The target is a phage tail protein from Pseudomonadota.

Target sequence: MKVEKRTIDALADSLAFHAYHFPGTTCTVAIAVMPDGFVAGTGKSACIDPAQFNSDTGYDIAVENARTDAVNRLWEMEGYRLKQAAKQNTL

Starting binder: SLEEEAERLIDVLKRTLRGLERARERMTGEDAFLIERMIYQVEDRIERLEAALEAFKERPTSSSEAILGNQVAMAIDLLSKNRGFLERVILKYQ

The predicted pose of the binder on its target:
Amino acid sequence: MKVEKRTIDALADSLAFHAYHFPGTTCTVAIAVMPDGFVAGTGKSACIDPAQFNSDTGYDIAVENARTDAVNRLWEMEGYRLKQAAKQNTL
Amino acid sequence: SLEEEAERLIDVLKRTLRGLERARERMTGEDAFLIERMIYQVEDRIERLEAALEAFKERPTSSSEAILGNQVAMAIDLLSKNRGFLERVILKYQ
């Protein structure tokens, strides 16, 4: 059994994102959450030059980073699930 | 420039993808899983980097530049963190 791309795509498409901008900084942090409340990923954005800070851009970058983190974790979790299933079939 | 670096990285990623796809044809089991995960990551990066580059070309603002810069950084990170694996896999199955 292999990890199917469409399984990962479906899980990734199910993610919800929540983000928070820390006042007094250029830092925005986002989480990627599965429908059941499991936090699958996190991401942040920061701008070195505070004059270039834009809160919408910070949100978009933090969310993109959280999405990428979550997808990597989904691959690992699905791979582990299949490995455990194969183990049960051989024992 | 950021634009030129993005274009160069897209080209590198596309060549990397072709090498991975060739390697995938010859693999089974856990090796196939590692290749398929890498293919997914590379395809995703190409798509998002191309989208960010196109958006920047249409409207070169500080916002579209920052989003493109983030995608360039993510592409570099993907390639650098996986350099050993990618070199081994692409060389072995040329």

Every structure and outcome here is a computed prediction, and none comes from a binding measurement.

The first design combines Phe33Leu, Tyr40His and Met74Phe, and it appears in the model to impair binding severely. In the starting binder, Phe33 and Tyr40 of helix 2 both rest against the target's Trp75, and Tyr40 also hydrogen bonds to its Asp9. Met74, in helix 3, lies against the target's Glu64 and Thr68. The variant cannot be placed reliably, so its contacts are unknown. The start remains the parent, the best design so far and the base for further changes.

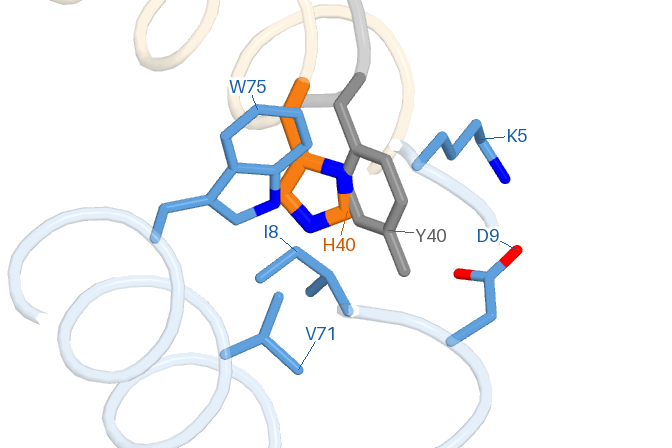
Tyr40His near the target's Lys5, Ile8, Asp9, Val71 and Trp75, with the old side chain gray, the new one orange and target residues blue. Here and below, any dashes link polar atoms that lie close in one sampled model; the text counts only contacts that most of the models share.

Asp44Glu, Ala66Gly and Ile67Val together hurt predicted binding badly. Asp44 forms a salt bridge with the target's Arg67, which the longer glutamate only grazes, so keeping the charge does not keep the pairing. The other changes trim helix 3 where it brushes the target's Thr57, and glycine may also destabilize the helix.

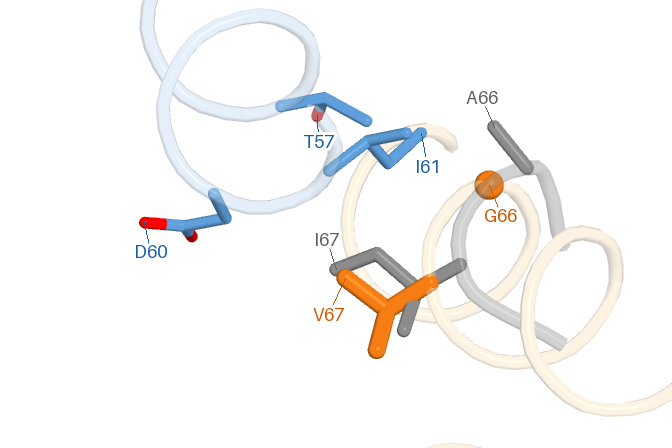
Ile67Val and Ala66Gly beside the target's Thr57, Asp60 and Ile61.

Compared with the parent, Glu30Asp with Arg37Lys produces tighter predicted binding. Loop position 30 keeps its salt bridge to the target's Lys83. Arg37 simply leans on the target's Trp75, whereas lysine holds that contact and adds a hydrogen bond to Asn72 and a salt bridge to Glu76. These new bonds are the likeliest explanation, though the changes are not tested separately. This design becomes the parent.

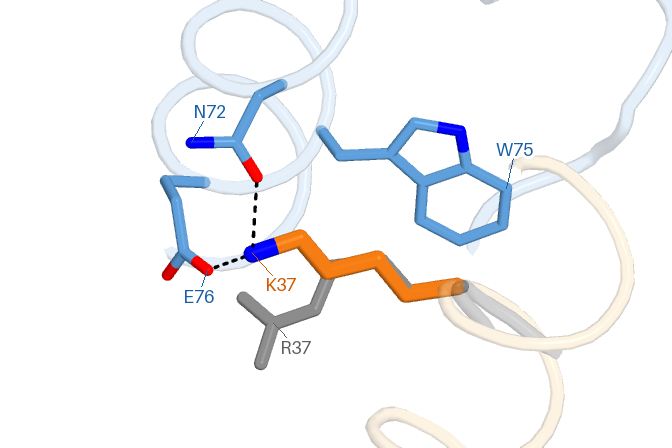
Arg37Lys with the target's Asn72, Trp75 and Glu76.

Once Glu36Phe, Ser63Leu and Ala66Trp are introduced, the binder is predicted to become much weaker. Trp66 makes broad new contact, including the target's Phe53 and Ile61 and a hydrogen bond to its Ala46 backbone. But Phe36 gives up a salt bridge to the target's Lys2, and Leu63 loses a hydrogen bond to its Thr57. Touching more surface does not guarantee a better design.

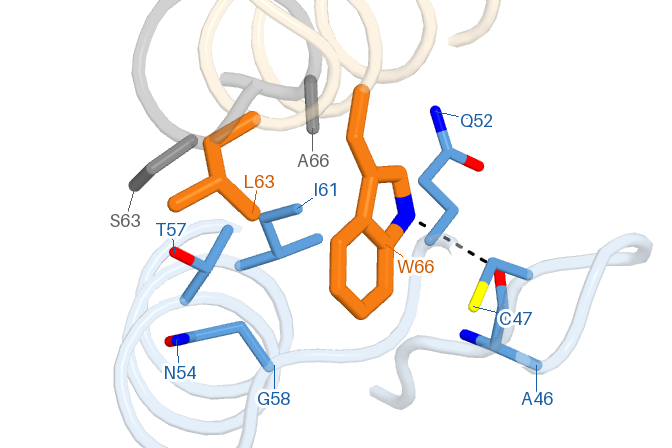
Ala66Trp and Ser63Leu among the target's Ala46, Cys47, Gln52, Asn54, Thr57, Gly58 and Ile61.

With Phe33Tyr, Arg45Trp and Met74Ile, the modeled hold on the target loosens sharply. No dependable complex emerges. In the parent, Arg45 of helix 2 pairs with the target's Glu64 and hydrogen bonds to its Thr68. Tryptophan cannot supply that charge, although the other changes may share the blame.

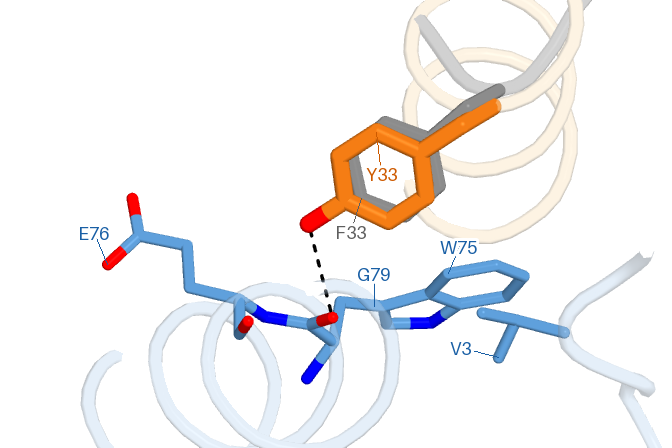
Phe33Tyr near the target's Val3, Trp75, Glu76 and Gly79.

Arg24Glu, Tyr40His and Asp44Glu are modeled next, and they appear to impair binding greatly. Glu24, in helix 1, removes a positive charge from beside the target's Lys2 but hardly reaches it. His40 still meets the target's Lys5 and Trp75 while losing Ile8, Val71 and the bond to Asp9, suggesting that the smaller ring underfills this site. Glu44 again fails to pair with the target's Arg67.

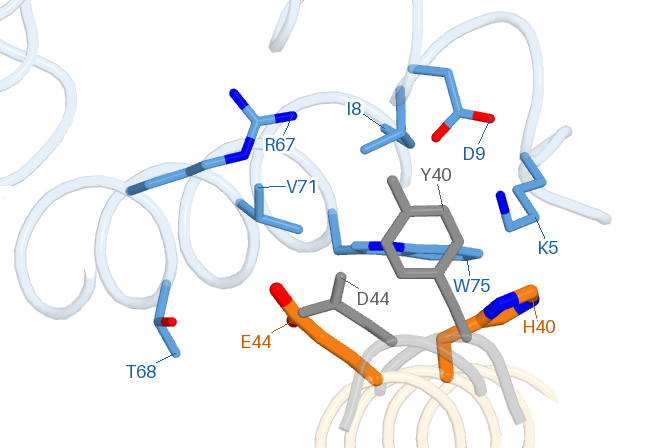
Tyr40His and Asp44Glu with the target's Lys5, Ile8, Asp9, Arg67, Thr68, Val71 and Trp75.

The combination of Phe33Lys, Asp44His and Met74Gln hurts computed binding heavily. Phe33 covers the target's Val3, Trp75 and Gly79, a largely nonpolar patch where lysine only skims Gly79. His44 forfeits the salt bridge to the target's Arg67. Gln74 gains hydrogen bonds to the target's Asn65 and Thr68, apparently too little to compensate.

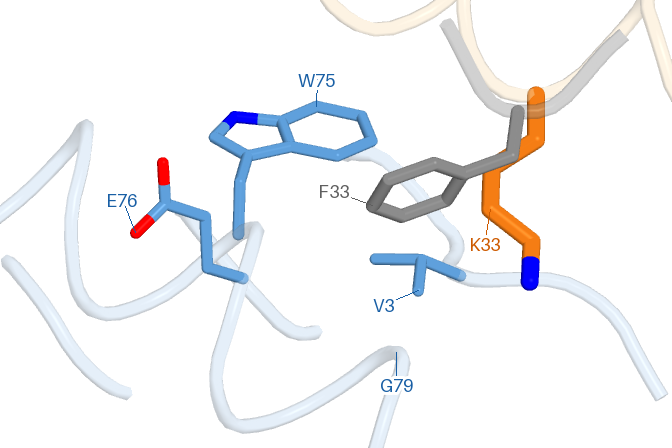
Phe33Lys beside the target's Val3, Trp75, Glu76 and Gly79.

Glu21Gln, Leu34Gln and Gln41Met produce tighter predicted binding than the parent. Position 21 has no lasting contact with the target, and Gln34 just brushes its Glu76. The clearest difference is at position 41 in helix 2, where a hydrogen bond to the target's Asn72 gives way to methionine nestling against Val71 and Asn72. A flexible nonpolar side chain may suit this spot better. All three changes carry forward.

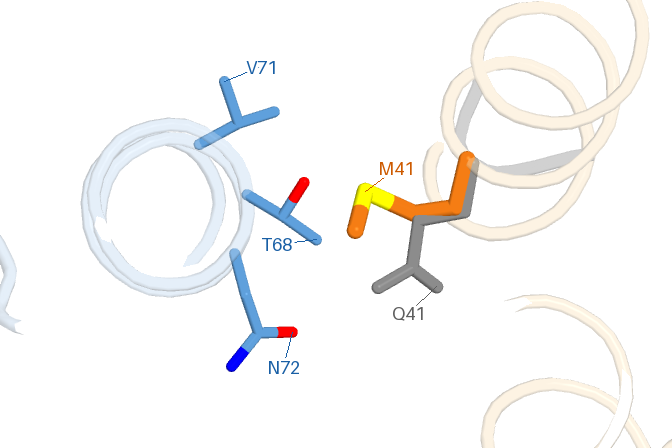
Gln41Met with the target's Thr68, Val71 and Asn72.

Once Lys37Ala, Arg48His and Ala66Val go in, the binder is expected to be far weaker. Ala37 still touches the target's Trp75 but cannot bond to Asn72 or Glu76. His48, in helix 2, stays against the target's Arg67 yet loses the salt bridge to Glu64. Val66's closer fit to the target's Thr57 seems a poor return for those charge pairs.

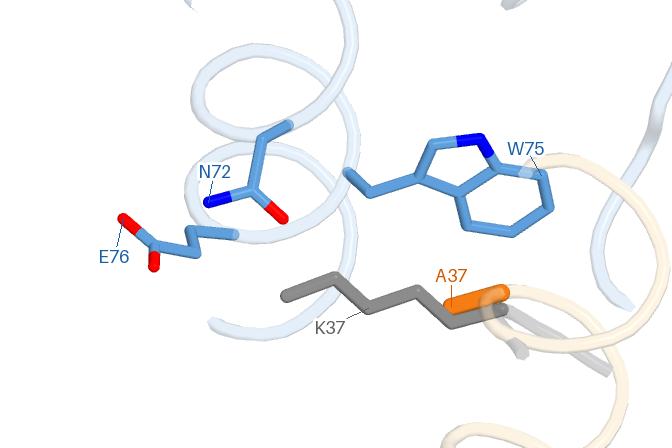
Lys37Ala near the target's Asn72, Trp75 and Glu76.

With Tyr40Leu and Arg48Glu, the predicted grip slackens drastically. The binder finds no convincing position, so any explanation is tentative. Leucine lacks tyrosine's ring and hydroxyl, and Glu48 could repel the target's Glu64, even if it might favor the nearby Arg67.

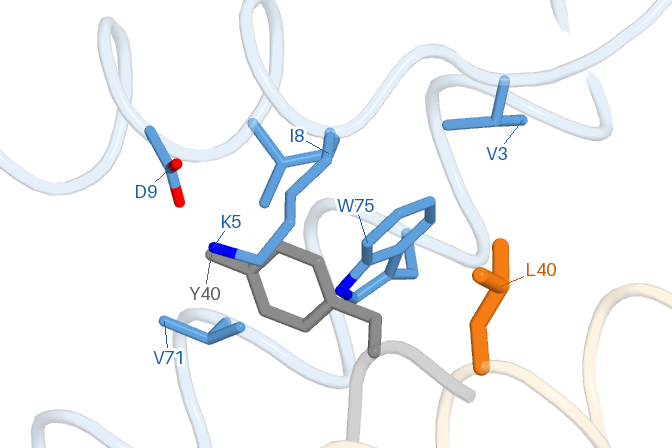
Tyr40Leu among the target's Val3, Lys5, Ile8, Asp9, Val71 and Trp75.

The next design models Lys37Glu, Arg45Lys and Ile67Leu, which appear to weaken binding greatly. Glu37 puts a negative charge beside the target's Glu76, turning attraction into likely repulsion. Lys45 stays positive but loses arginine's bonds to the target's Glu64 and Thr68, perhaps for lack of reach. Leu67 settles against the target's Ile61 without rescuing the design.

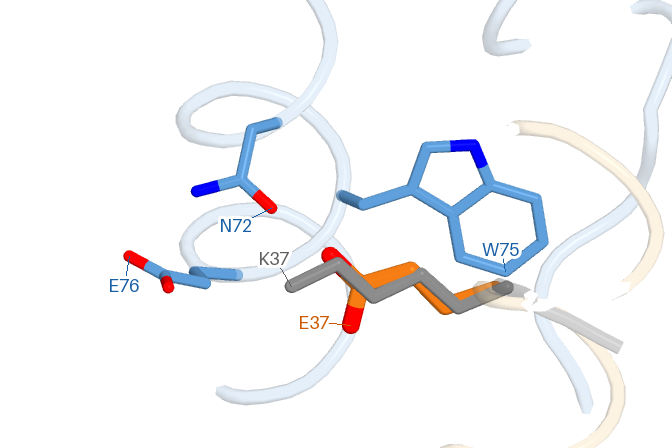
Lys37Glu with the target's Asn72, Trp75 and Glu76.

Together, Lys37Tyr, Tyr40Phe and Ser63Glu do serious harm to predicted binding. Each removes a polar interaction. Tyr37 keeps the hydrogen bond to the target's Asn72 but has no charge for Glu76. Phe40 preserves tyrosine's packing without the bond to the target's Asp9, and Glu63 abandons the target's Thr57 to rest against Asn54.

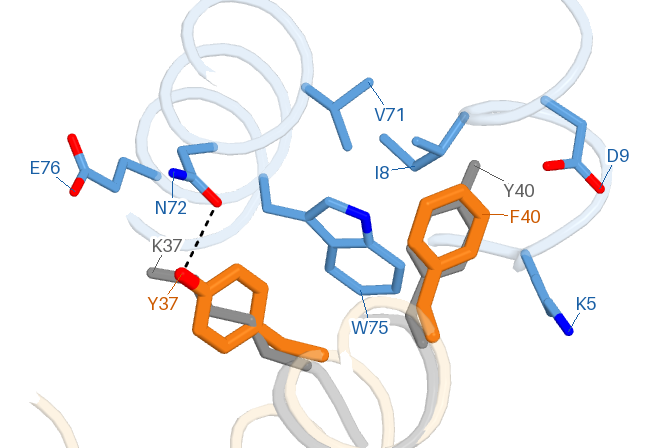
Tyr40Phe and Lys37Tyr with the target's Lys5, Ile8, Asp9, Val71, Asn72, Trp75 and Glu76.

Relative to the parent, Lys37Glu, Tyr40Phe and Gln71Ala produce far looser computed binding. The arrangement of the complex is too uncertain to read. Beyond reversing the charge at 37 and deleting the hydroxyl at 40, this design removes the helix 3 glutamine that hydrogen bonds to the target's Glu64.

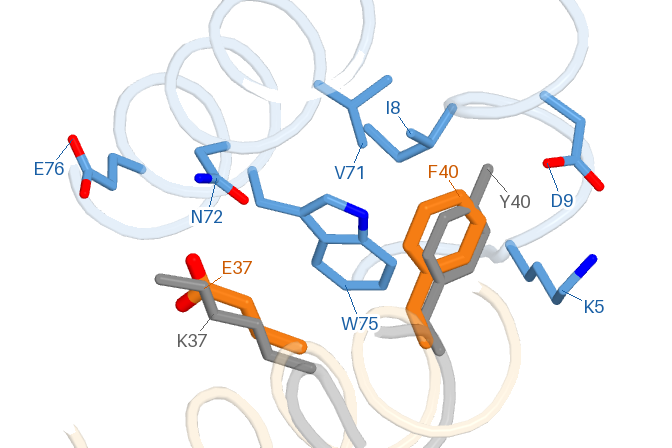
Tyr40Phe and Lys37Glu near the target's Lys5, Ile8, Asp9, Val71, Asn72, Trp75 and Glu76.

Introducing Lys37Tyr and Ser63Leu makes a much weaker binder in the prediction. The salt bridge to the target's Glu76 disappears again, and Leu63 touches the target's Thr57 without hydrogen bonding to it. Tyr40 is unchanged this time, so the remaining substitutions are costly even with its hydroxyl present.

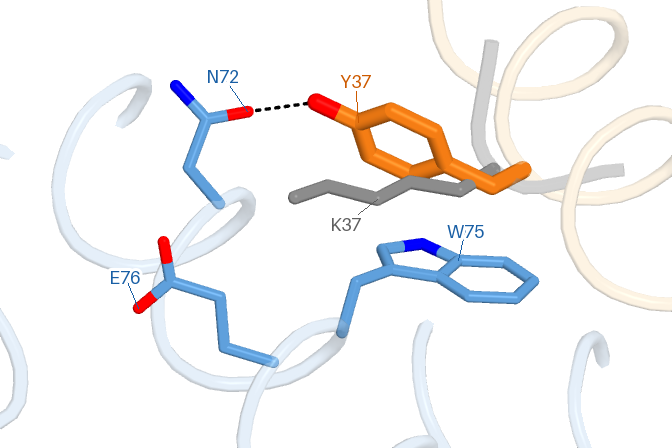
Lys37Tyr beside the target's Asn72, Trp75 and Glu76.

With Phe33Met and Gln71Trp, the expected hold loosens substantially. Of phenylalanine's contacts, Met33 retains only the target's Gly79. Trp71 lies against the target's Glu64 instead of hydrogen bonding to it. The binder's Arg45 also loses its bonds to the target's Glu64 and Thr68, possibly because the bulky ring crowds that area.

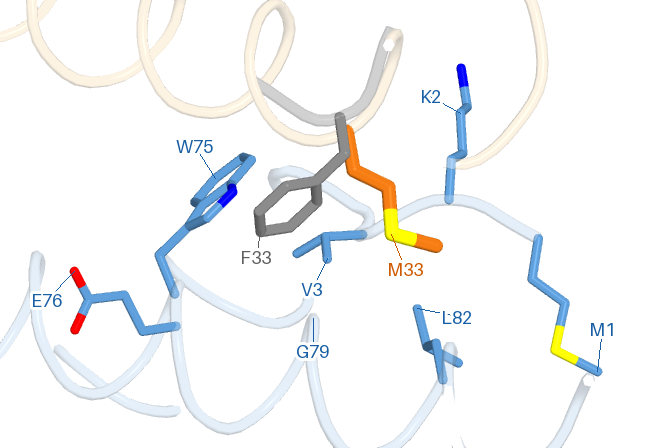
Phe33Met with the target's Met1, Lys2, Val3, Trp75, Glu76, Gly79 and Leu82.

Modeled together, Glu36Asp, Met74Leu and Leu86Met appear to enhance binding. Asp36, in helix 2, stays against the target's Trp75 but loses the salt bridge to Lys2. Leu74 makes lighter contact with the target's Glu64, Asn65 and Thr68, and position 86 remains off the interface. The binder's Arg48 does draw closer to the target's Glu64, but the contacts do not really explain the gain. This design becomes the parent.

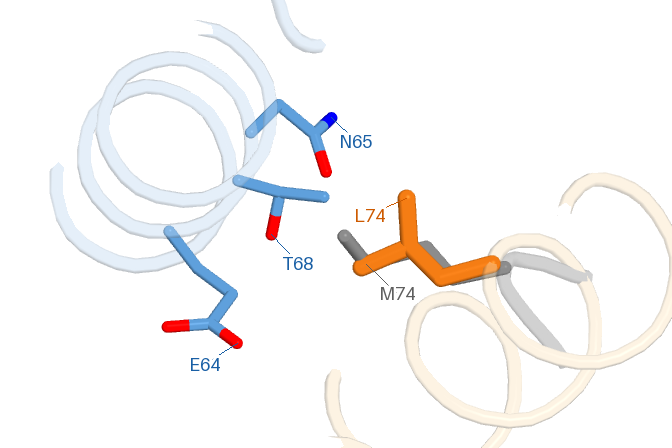
Met74Leu near the target's Glu64, Asn65 and Thr68.

Tyr40Phe, Met41Ala and Asn70Val hurt predicted binding severely. No trustworthy binding position is found. In the parent, Tyr40 bonds to the target's Asp9, Met41 leans on its Asn72, and Asn70 of helix 3 touches its Ile61 and bonds to Asn65. Losing both polar groups and shortening Met41 plausibly adds up.

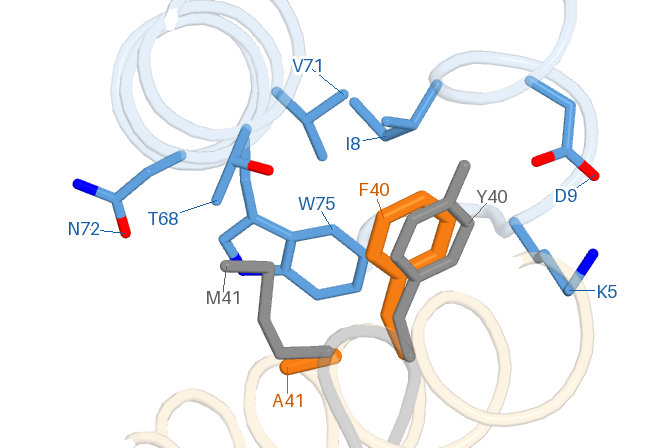
Tyr40Phe and Met41Ala among the target's Lys5, Ile8, Asp9, Thr68, Val71, Asn72 and Trp75.

The best design overall carries Glu21Gln, Glu30Asp, Leu34Gln, Glu36Asp, Arg37Lys, Gln41Met, Met74Leu and Leu86Met. It is predicted to bind far better than the start, with a confidently modeled interface.

Final binder: SLEEEAERLIDVLKRTLRGLQRARERMTGDDAFQIDKMIYMVEDRIERLEAALEAFKERPTSSSEAILGNQVALAIDLLSKNRGFMERVILKYQ

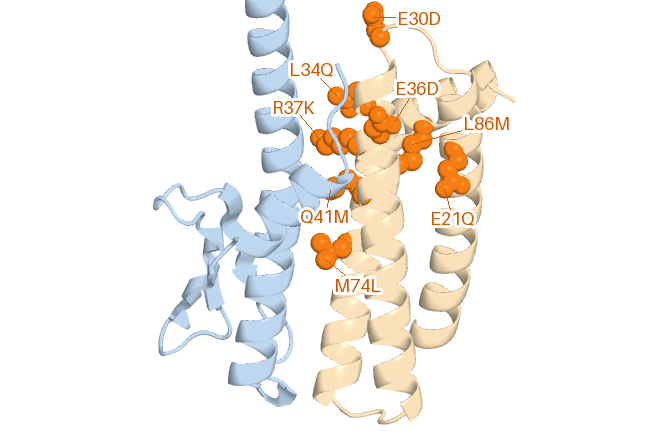
The final complex, with the target pale blue, the binder pale orange and side chains that differ from the start as orange spheres.

The predictions favor a binder whose helix 2 carries most of the interface. They favor phenylalanine at 33 over the target's Val3, Trp75 and Gly79, and tyrosine at 40, with its ring among the target's Ile8, Val71 and Trp75 and its hydroxyl available to Asp9. Lysine at 37 suits the target's Asn72 and Glu76, with nonpolar methionine alongside at 41. Further along, a short acid at 44 pairs with the target's Arg67, and arginines at 45 and 48 pair with its Glu64. In helix 3, polar Ser63, Asn70 and Gln71 hydrogen bond to the target's Thr57, Asn65 and Glu64, respectively.

The modeled results argue against an acid at 37, replacing the rings at 33 and 40, lengthening Asp44, or trading helix 3's hydrogen bonds for nonpolar contact. Because changes always come in groups, these preferences are inferences, best supported where the same contact is lost in several designs predicted to bind poorly.